# Reading a minibinder's interface with a JAB domain, substitution by substitution

The surface in question belongs to a JAB domain-containing protein from Lachnospiraceae. It is mostly helical, with exposed hydrophobic side chains set among charged ones, and an 84-residue minibinder covers it.

Target sequence: MESNELDLVAVRLVRERTYYNDKPLDSPEAVVDFIHKELSAYDREVMCVLNLSTKCDVINMNFVSMGSINAAVISMRELFKASILSNAAAIICCHNHPSGNTCPSKEDIKLTERIALSGKLLGIDLLDHIIIGKEDKPYLSMKEEGIIPPGGIELLKRELDKEHRKRWERSF

Starting binder: GRRRVELPATSDADEVRRAFEALARVFERLGFDADIARTLRPEDVSDFLAELGYPNVSDEDIEGIIAALESFARGDEVVVVPAQ

Predicted structure:
């Protein structure tokens, strides 16, 4: 398979179609340029996952959500199914903001933390979460902005400590 | 009633129980199922537990925790017991 080709897959790993790109998808810049072309025109939020090999080559892509990118709607089980079946070593998550504002919402940050936490447990690391805007601000990389957790585990530890304390307090 | 499954702990049973309970809570929060549990690799789980605050869970106990997580995800009750 040529590195400048990208297969779009469904959850069942049925090939939906094949994309052809002028450049190999072997750099962050090439990936962002491709994803911007594919996602920037949607009039609603759309999320996809790029599955990567151990060499960081893009294996395939699947669309995870159309419409709402609410963490309560997107289950980690469903998000990672294509990645597990692809034997991905890592993933990149991408979604657009139809407004063109690439600033991550609180929900975007919470979702990213859950994806990163899931990836650590599954051995499929989240390398980046990219928010796609429009021509004047084409994207934001959460990795470049320094907001991809390790903090997700620290938040989990705090929540587990809170539950432990509540059980202790009920005992008295 | 729920089926009961024992998780034998070869080391500190309290630490194994706490590590299992933390991972079970993670499974609930992330919506993981038994199929996901079967995909877990011991080295990933070991690294995750160390980062979560349980660095001393033995490799044997990690394998047991993974099997117990599969049972937990099916709705079984898991009880940690000292190994014989």
């Amino acid at each position: 398979m040529e590195s400048n080709e990208l297969d779009l897959v469904a959850v069942r790993l049925v090939r939906e179609r094949t994309y052809y790109n002028d450049k190999p998808l072997d750099s962050p810049e090439a990936v962002v340029d491709f994803i911007h072309k594919e996602l920037s025109a949607y009039d609603r939020e759309v999320m996809c996952v790029l599955n990567l090999s151990t060499k960081c080559d893009v294996i395939n892509m699947n669309f995870v959500s159309m419409g709402s990118i609410n963490a309560a709607v997107i289950s980690m089980r469903e998000l990672f199914k294509a990645s597990i079946l692809s034997n991905a070593a890592a993933i990149i998550c991408c979604h657009n903001h139809p407004s063109g504002n690439t600033c991550p919402s609180k929900e975007d940050i919470k979702l990213t933390e859950r994806i990163a936490l899931s990836g650590k447990l599954l051995g499929i690391d989240l390398l980046d979460h990219i928010i796609i805007g429009k021509e004047d601000k084409p994207y934001l990389s959460m990795k470049e902005e320094g907001i991809i957790p390790p903090g997700g585990i620290e938040l989990l530890k705090r929540e587990l400590d809170k539950e432990h304390r509540k059980r202790w307090e009920r005992s008295f | 009633g729920r089926r009961r499954v024992e998780l034998p702990a070869t080391s500190d049973a309290d630490e194994v129980r706490r590590a299992f309970e933390a991972l079970a809570r993670v499974f609930e929060r992330l919506g993981f199922d038994a199929d996901i549990a079967r995909t877990l690799r011991p080295e990933d789980v070991s690294d995750f537990l160390a980062e979560l605050g349980y660095p001393n869970v033995s490799d044997e106990d990690i394998e047991g925790i993974i099997a117990a997580l599969e049972s937990f995800a099916r709705g079984d009750e898991v009880v940690v017991v000292p190994a014989q």

On the target, M76, I84, L117, L121, L122, I153, L156 and L160 supply the hydrophobic surface. Its R77, R114, K120 and K157 are positive, and its E159 and E163 are negative. All structures and effects here come from prediction, and real binding may differ.

Every substitution is in the binder. Each design is built on and compared with the best so far, called the reference, which is initially the starting binder.

## R29V, D33Q and L40V

Binder R29, in helix 1, forms a salt bridge with target E159. In the binder's loops, D33 lies against target R77 and L40 against target L121 and L122. So if I introduce R29V, D33Q and L40V, does predicted binding go down?

Result: Yes, it drops sharply. Q33 still meets R77, but V29 trades its salt bridge for contact with target L156, and V40 hardly reaches the leucines. Binder R25 also loses its bridge to target E163. Shorter reach at position 40 may contribute, though the three effects cannot be separated.

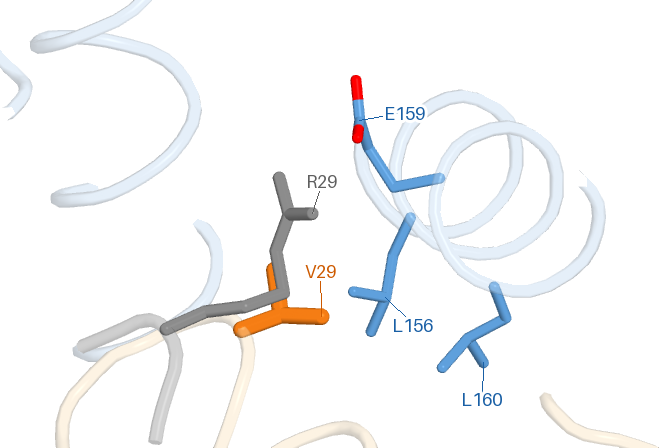
R29V is shown near target L156, E159 and L160, with the old side chain gray, the new one orange and target residues blue. Each close-up shows one of several predicted models, with close polar atoms joined by dashes; the text goes by what most predictions agree on, which may be fewer bonds.

## G31D and D44S

Binder G31, in the loop after helix 1, hydrogen-bonds to target R77 through the backbone. Binder D44, in helix 3, rests against target G123. Is the G31D/D44S variant predicted to bind more strongly?

Result: Yes, it appears to, and it becomes the reference. D31 keeps the hydrogen bond and adds a salt bridge to R77, while S44 only grazes target K120 through G123. The new charge pair is a plausible cause, but neither substitution is tested alone.

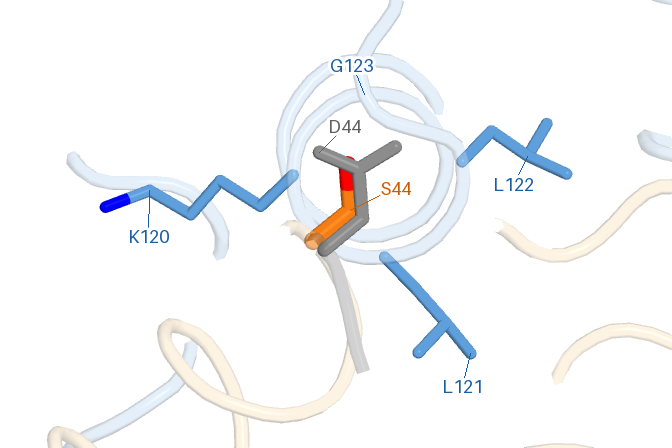
D44S is shown beside target K120, L121, L122 and G123.

## R2Q, A24N and V26K

Binder R2, in a loop, and A24, in helix 1, have no lasting target contact. Their neighbor in the binder, V26, sits against target L156. If R2Q, A24N and V26K were adopted, would they be worth keeping?

Result: No, predicted binding declines steeply, and no reliable bound arrangement emerges. I suspect V26K, which puts a charge where valine met leucine, although asparagine at 24 could also weaken the helix.

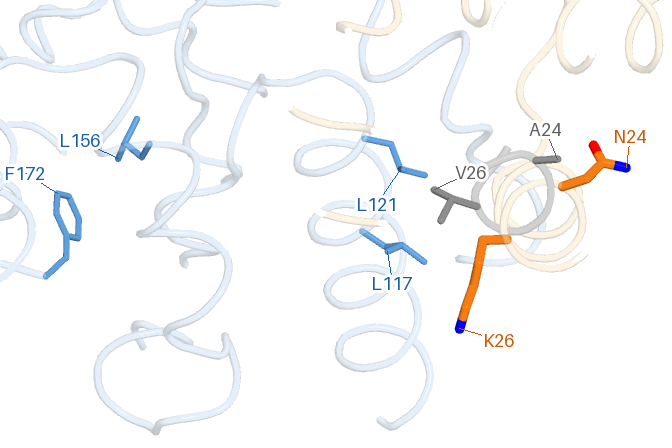
V26K and A24N are shown with target L117, L121, L156 and F172.

## F48V

From helix 3, binder F48 spans target L117, K120, L121 and I153. If I introduce F48V, does modelled binding go down?

Result: Yes, a long way. Valine reaches K120 and L121 but misses L117 and I153, and binder F27, F32 and L40 each lose a leucine contact. A small hydrophobic side chain apparently cannot fill the ring's space, and the surrounding packing loosens.

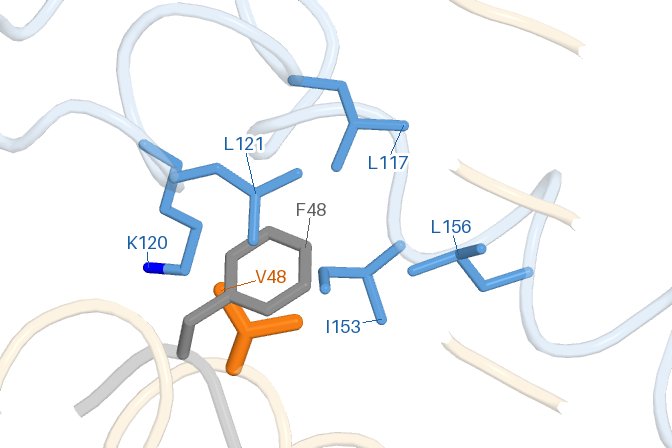
F48V is shown among target L117, K120, L121, I153 and L156.

## F27M and D33L

Binder F27, in helix 1, touches target L121. In the current reference, binder D33 both touches target R77 and forms a salt bridge with it. Is the F27M/D33L variant predicted to bind more strongly?

Result: No, it appears to bind far more weakly. M27 has no lasting target contact, and L33 touches R77 without pairing with its charge. Binder D31 loses its bonds to R77 too. A disturbed loop could explain this, as could losing the ring at 27.

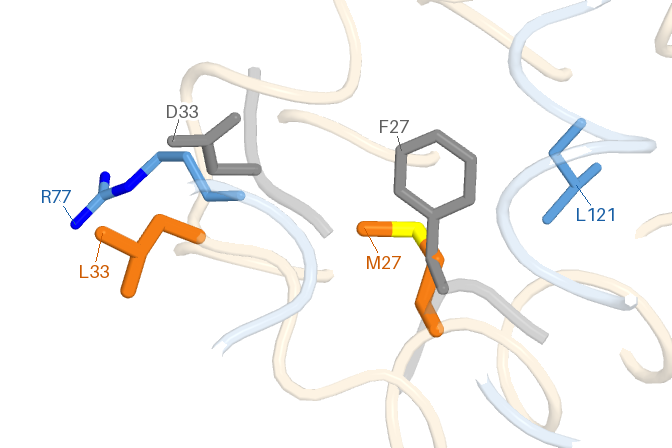
D33L and F27M are shown with target R77 and L121.

## I36R

Binder I36, in helix 2, leans on target R77. Would I36R be worth keeping for binding purposes?

Result: No, predicted binding falls heavily, and the binder can no longer be placed with confidence. Isoleucine can lie along arginine's hydrocarbon stem, whereas a second arginine probably brings repulsion and crowding.

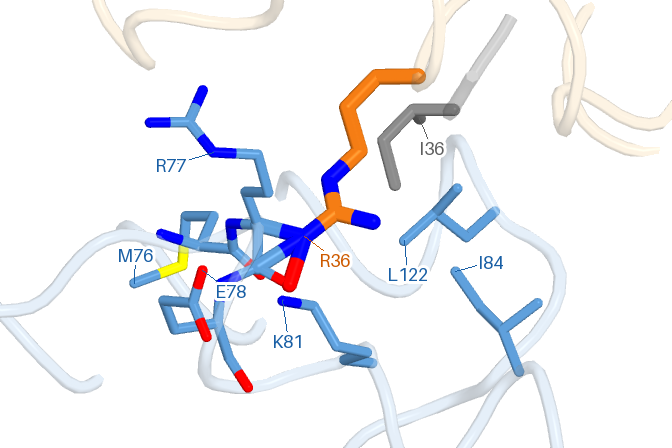
I36R is shown near target M76, R77, E78, K81, I84 and L122.

## L30M

Binder L30, in helix 1, contacts target M76, L117 and S118. So if I introduce L30M, does predicted binding go down?

Result: No, it goes up, and this design becomes the reference. M30 touches target M76, R114 and L117. Binder R29 gains a backbone hydrogen bond to R114, and binder F32 now meets target R77. Against target L121, binder L23 replaces F27 and F32. Methionine's longer, flexible chain seems to let this region settle into a better fit.

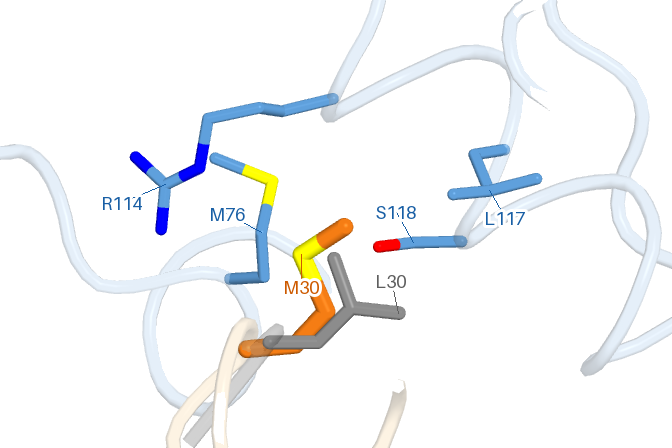
L30M is shown with target M76, R114, L117 and S118.

## F32W

The binder's loop residue F32 now nestles against target M76, R77 and S118. Is the F32W variant predicted to bind more strongly?

Result: No, it appears much weaker, with no dependable model of the complex. Tryptophan is aromatic too, but its larger ring system probably does not fit a space that suits phenylalanine.

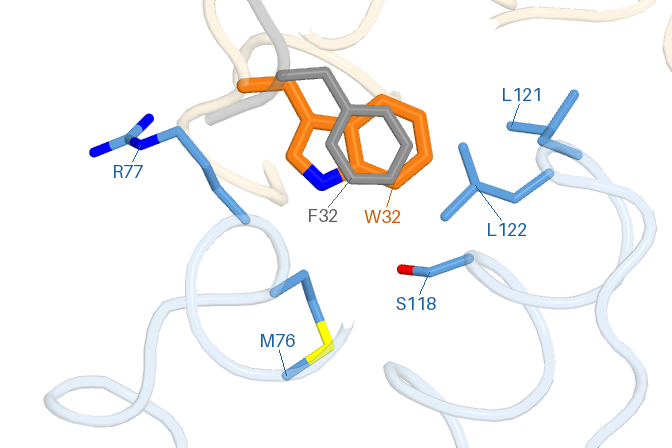
F32W is shown with target M76, R77, S118, L121 and L122.

## R25Y, R29E and E51D

In helix 1, binder R25 forms salt bridges with target E159 and E163, while R29 pairs with E159 and has its backbone bond to target R114. In helix 3, binder E51 pairs with target K120 and touches target I153. If R25Y, R29E and E51D were adopted, would they be worth keeping?

Result: Yes, predicted binding improves, and all three enter the reference. Y25 lies across target L156, E159, L160 and E163. E29 retains the backbone bond, and D51 keeps the K120 bridge and I153 contact while adding a backbone hydrogen bond to target K157. Broad ring packing may outweigh the lost salt bridges, though the gain belongs to the set.

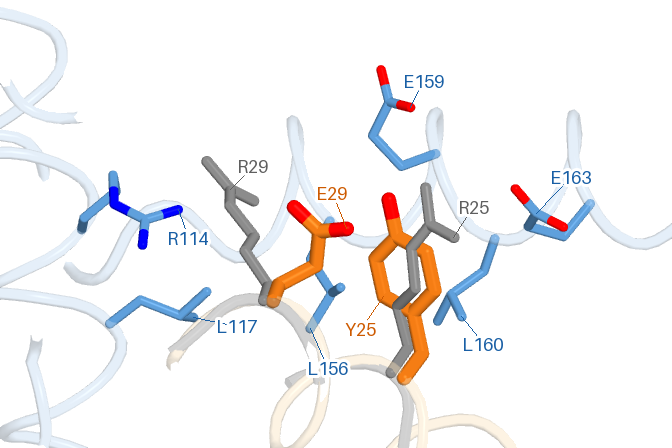
R25Y and R29E are shown with target R114, L117, L156, E159, L160 and E163.

## Y25F, F32I and T39S

Binder Y25 covers the patch around target L160, and F32 meets target M76, R77 and S118. Binder T39, in helix 2, touches target I84. If I introduce Y25F, F32I and T39S, does computed binding go down?

Result: Yes, it drops greatly. F25 keeps tyrosine's contacts, but I32 retains only S118 and S39 merely brushes target I84 and L122. Binder M30 loses M76, and new bonds from M30 and D31 to target R114 do not compensate. The smaller side chains at 32 and 39 are the likelier causes.

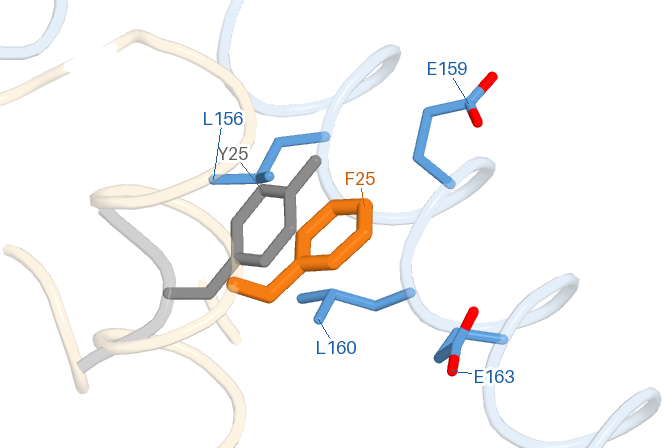
Y25F is shown against target L156, E159, L160 and E163.

## R41I

From a loop, binder R41 hydrogen-bonds to the backbone of target L122 and G123. Is the R41I variant predicted to bind more strongly?

Result: No, it appears comparable, so R41 stays. Isoleucine cannot make those bonds and only skims L122. Perhaps they are worth little because water can satisfy the same backbone groups.

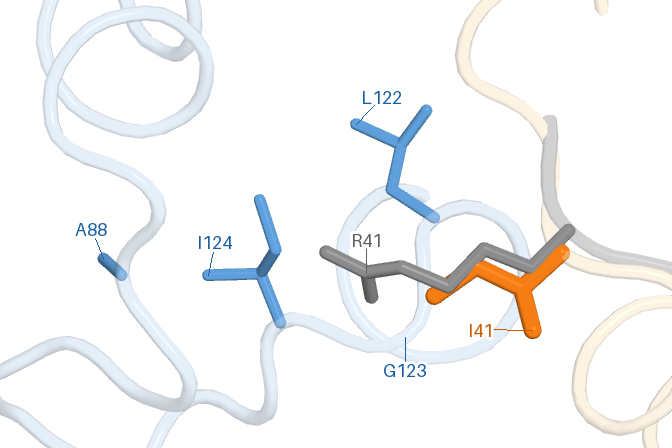
R41I is shown near target A88, L122, G123 and I124.

## D51Q

Binder D51 has its salt bridge to target K120, contact with I153 and backbone bond to K157. Would D51Q be worth keeping?

Result: Not especially; predicted binding barely changes, and D51 stays. Q51 retains only the I153 contact, which suggests that the polar links here add little.

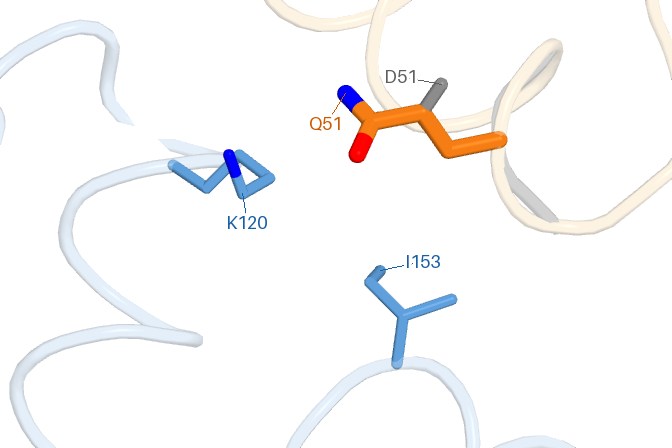
D51Q is shown beside target K120 and I153.

## D33P, T39P and F48Y

Binder D33 touches target R77, T39 touches target I84, and F48 lies among target L117, K120, L121, I153 and L156. So if I introduce D33P, T39P and F48Y, does predicted binding go down?

Result: Yes, severely. All three positions keep their partners, and Y48 adds a hydrogen bond to the L117 backbone. Yet binder D31 loses its backbone bond to R77, F32 leaves R77, and L23 leaves L121. The prolines may distort the backbone, or the hydroxyl may be costly to bury; the contacts do not settle it.

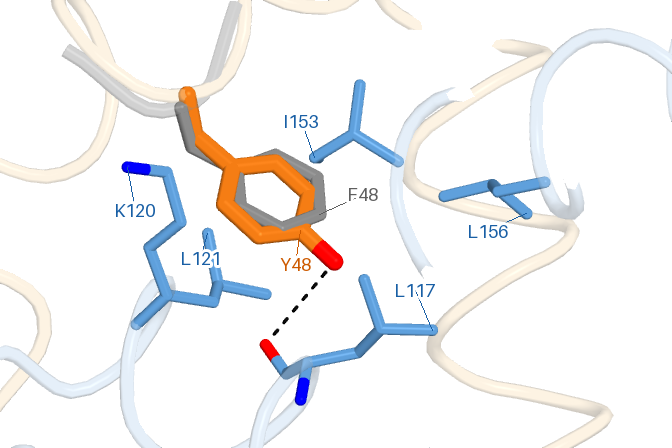
F48Y is shown among target L117, K120, L121, I153 and L156.

## F32I, D33E and L40Q

In the binder's loops, F32 meets target M76, R77 and S118, D33 meets R77, and L40 covers target L121 and L122. Is the F32I/D33E/L40Q variant predicted to bind more strongly?

Result: No, it appears far weaker. E33 stays against R77, but I32 keeps only M76 and Q40 scarcely reaches L122. Binder D31 also loses its backbone bond to R77. Thinner hydrophobic coverage at both 32 and 40 is a likely reason.

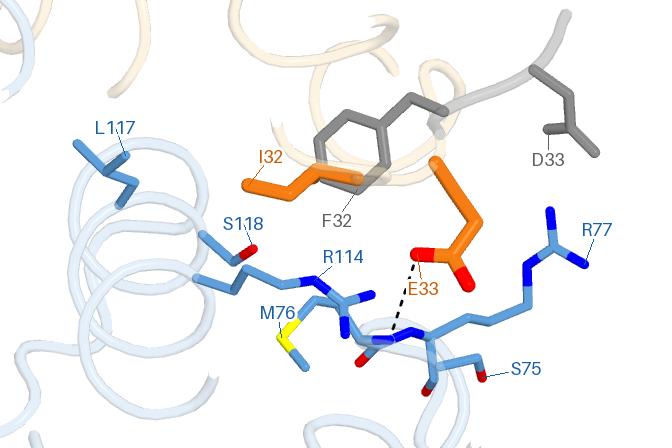
F32I and D33E are shown with target S75, M76, R77, R114, L117 and S118, with the old binder superimposed on the new pose.

## L40P

Binder L40 rests on target L121 and L122. If L40P alone were adopted, would it be worth keeping?

Result: No, predicted binding declines. Proline holds L122 but loses L121, and binder R41 loses its bond to target G123. Like valine and glutamine, proline seems unable to cover both leucines as leucine does.

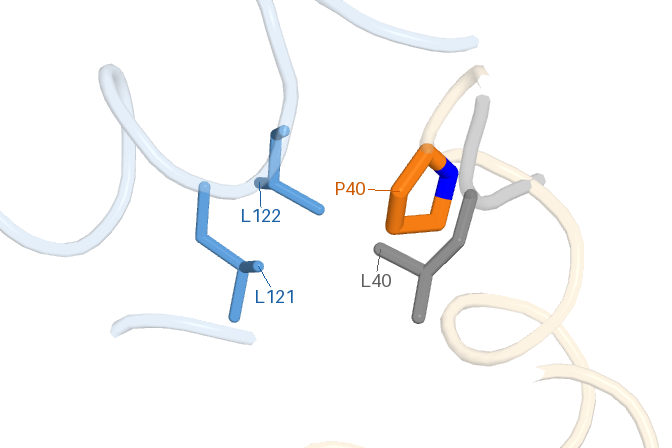
L40P is shown against target L121 and L122.

## F32N, D33Q and L52Q

Binder F32 and D33 sit by target R77, with F32 also on M76 and S118. Binder L52, in helix 3, contacts target I153, L156 and L160. If I introduce F32N, D33Q and L52Q, does modelled binding go down?

Result: Yes, drastically, and no trustworthy pose remains. Polar amides replace hydrophobic side chains in two separate regions, which probably undermines both, though the share of each substitution is unknown.

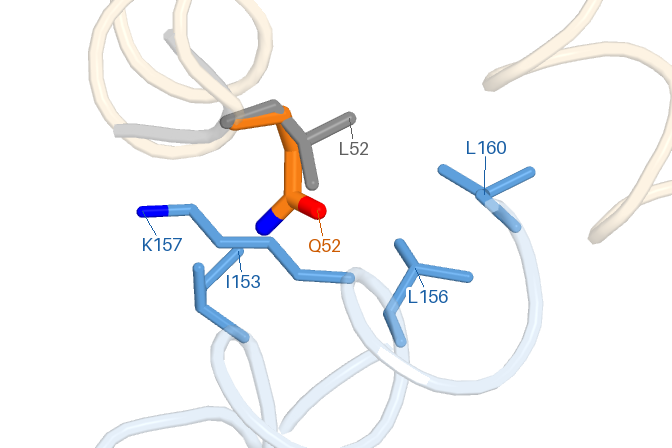
L52Q is shown near target I153, L156, K157 and L160, with the variant superimposed on the earlier design's pose.

## Y25R and M30L

Binder Y25 covers target L156, E159, L160 and E163, and M30 touches target M76, R114 and L117. Is the Y25R/M30L variant, which restores both starting residues, predicted to bind more strongly?

Result: No, it appears to bind more weakly. R25 touches L160 and pairs with E163 but leaves L156 and E159. L30 exchanges M76 for target S118. This fits the earlier gain from methionine, but does not isolate tyrosine's contribution.

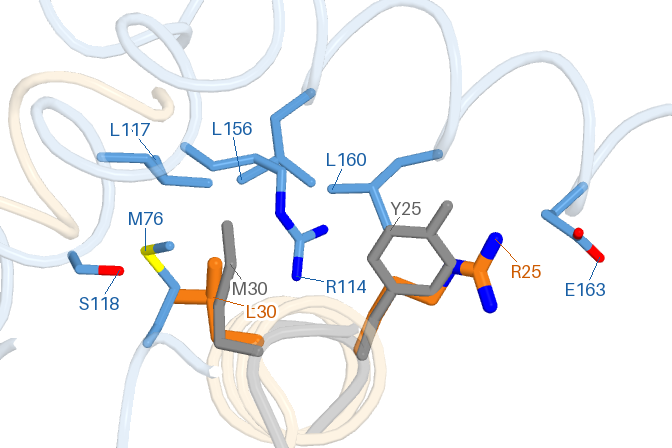
M30L and Y25R are shown with target M76, R114, L117, S118, L156, L160 and E163.

## What this target wants from a binder

The best design carries R25Y, R29E, L30M, G31D, D44S and E51D. It is predicted to bind far better than the starting binder, with a confidently modelled interface.

Final binder: GRRRVELPATSDADEVRRAFEALAYVFEEMDFDADIARTLRPESVSDFLADLGYPNVSDEDIEGIIAALESFARGDEVVVVPAQ

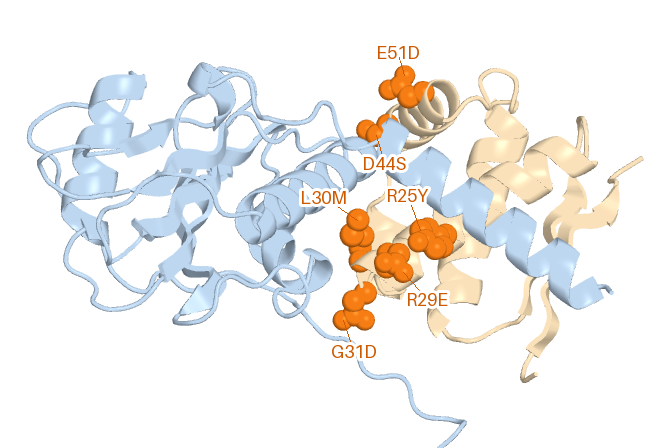
The final complex is shown with the target pale blue, the binder pale orange and the side chains that differ from the start as orange spheres.

The predictions favor closely fitted hydrophobic side chains. Single substitutions support binder F48 over the target's L117 and L121, F32 and M30 beside its M76, L40 across its L121 and L122, and I36 against its R77. Grouped substitutions suggest, less firmly, an aromatic ring at binder position 25 and hydrophobic residues at 26 and 52 facing target L156 and its neighbors, plus an aspartate at 31 to pair with target R77.

The predictions argue against shrinking binder positions 40 or 48, enlarging 32, or putting a positive charge at 36. Every design that replaces F32 or D33 fares much worse, although D33 is never changed alone. The polar bonds at binder positions 41 and 51 appear individually dispensable, so the predictions favor preserving hydrophobic fit before adding hydrogen bonds or salt bridges.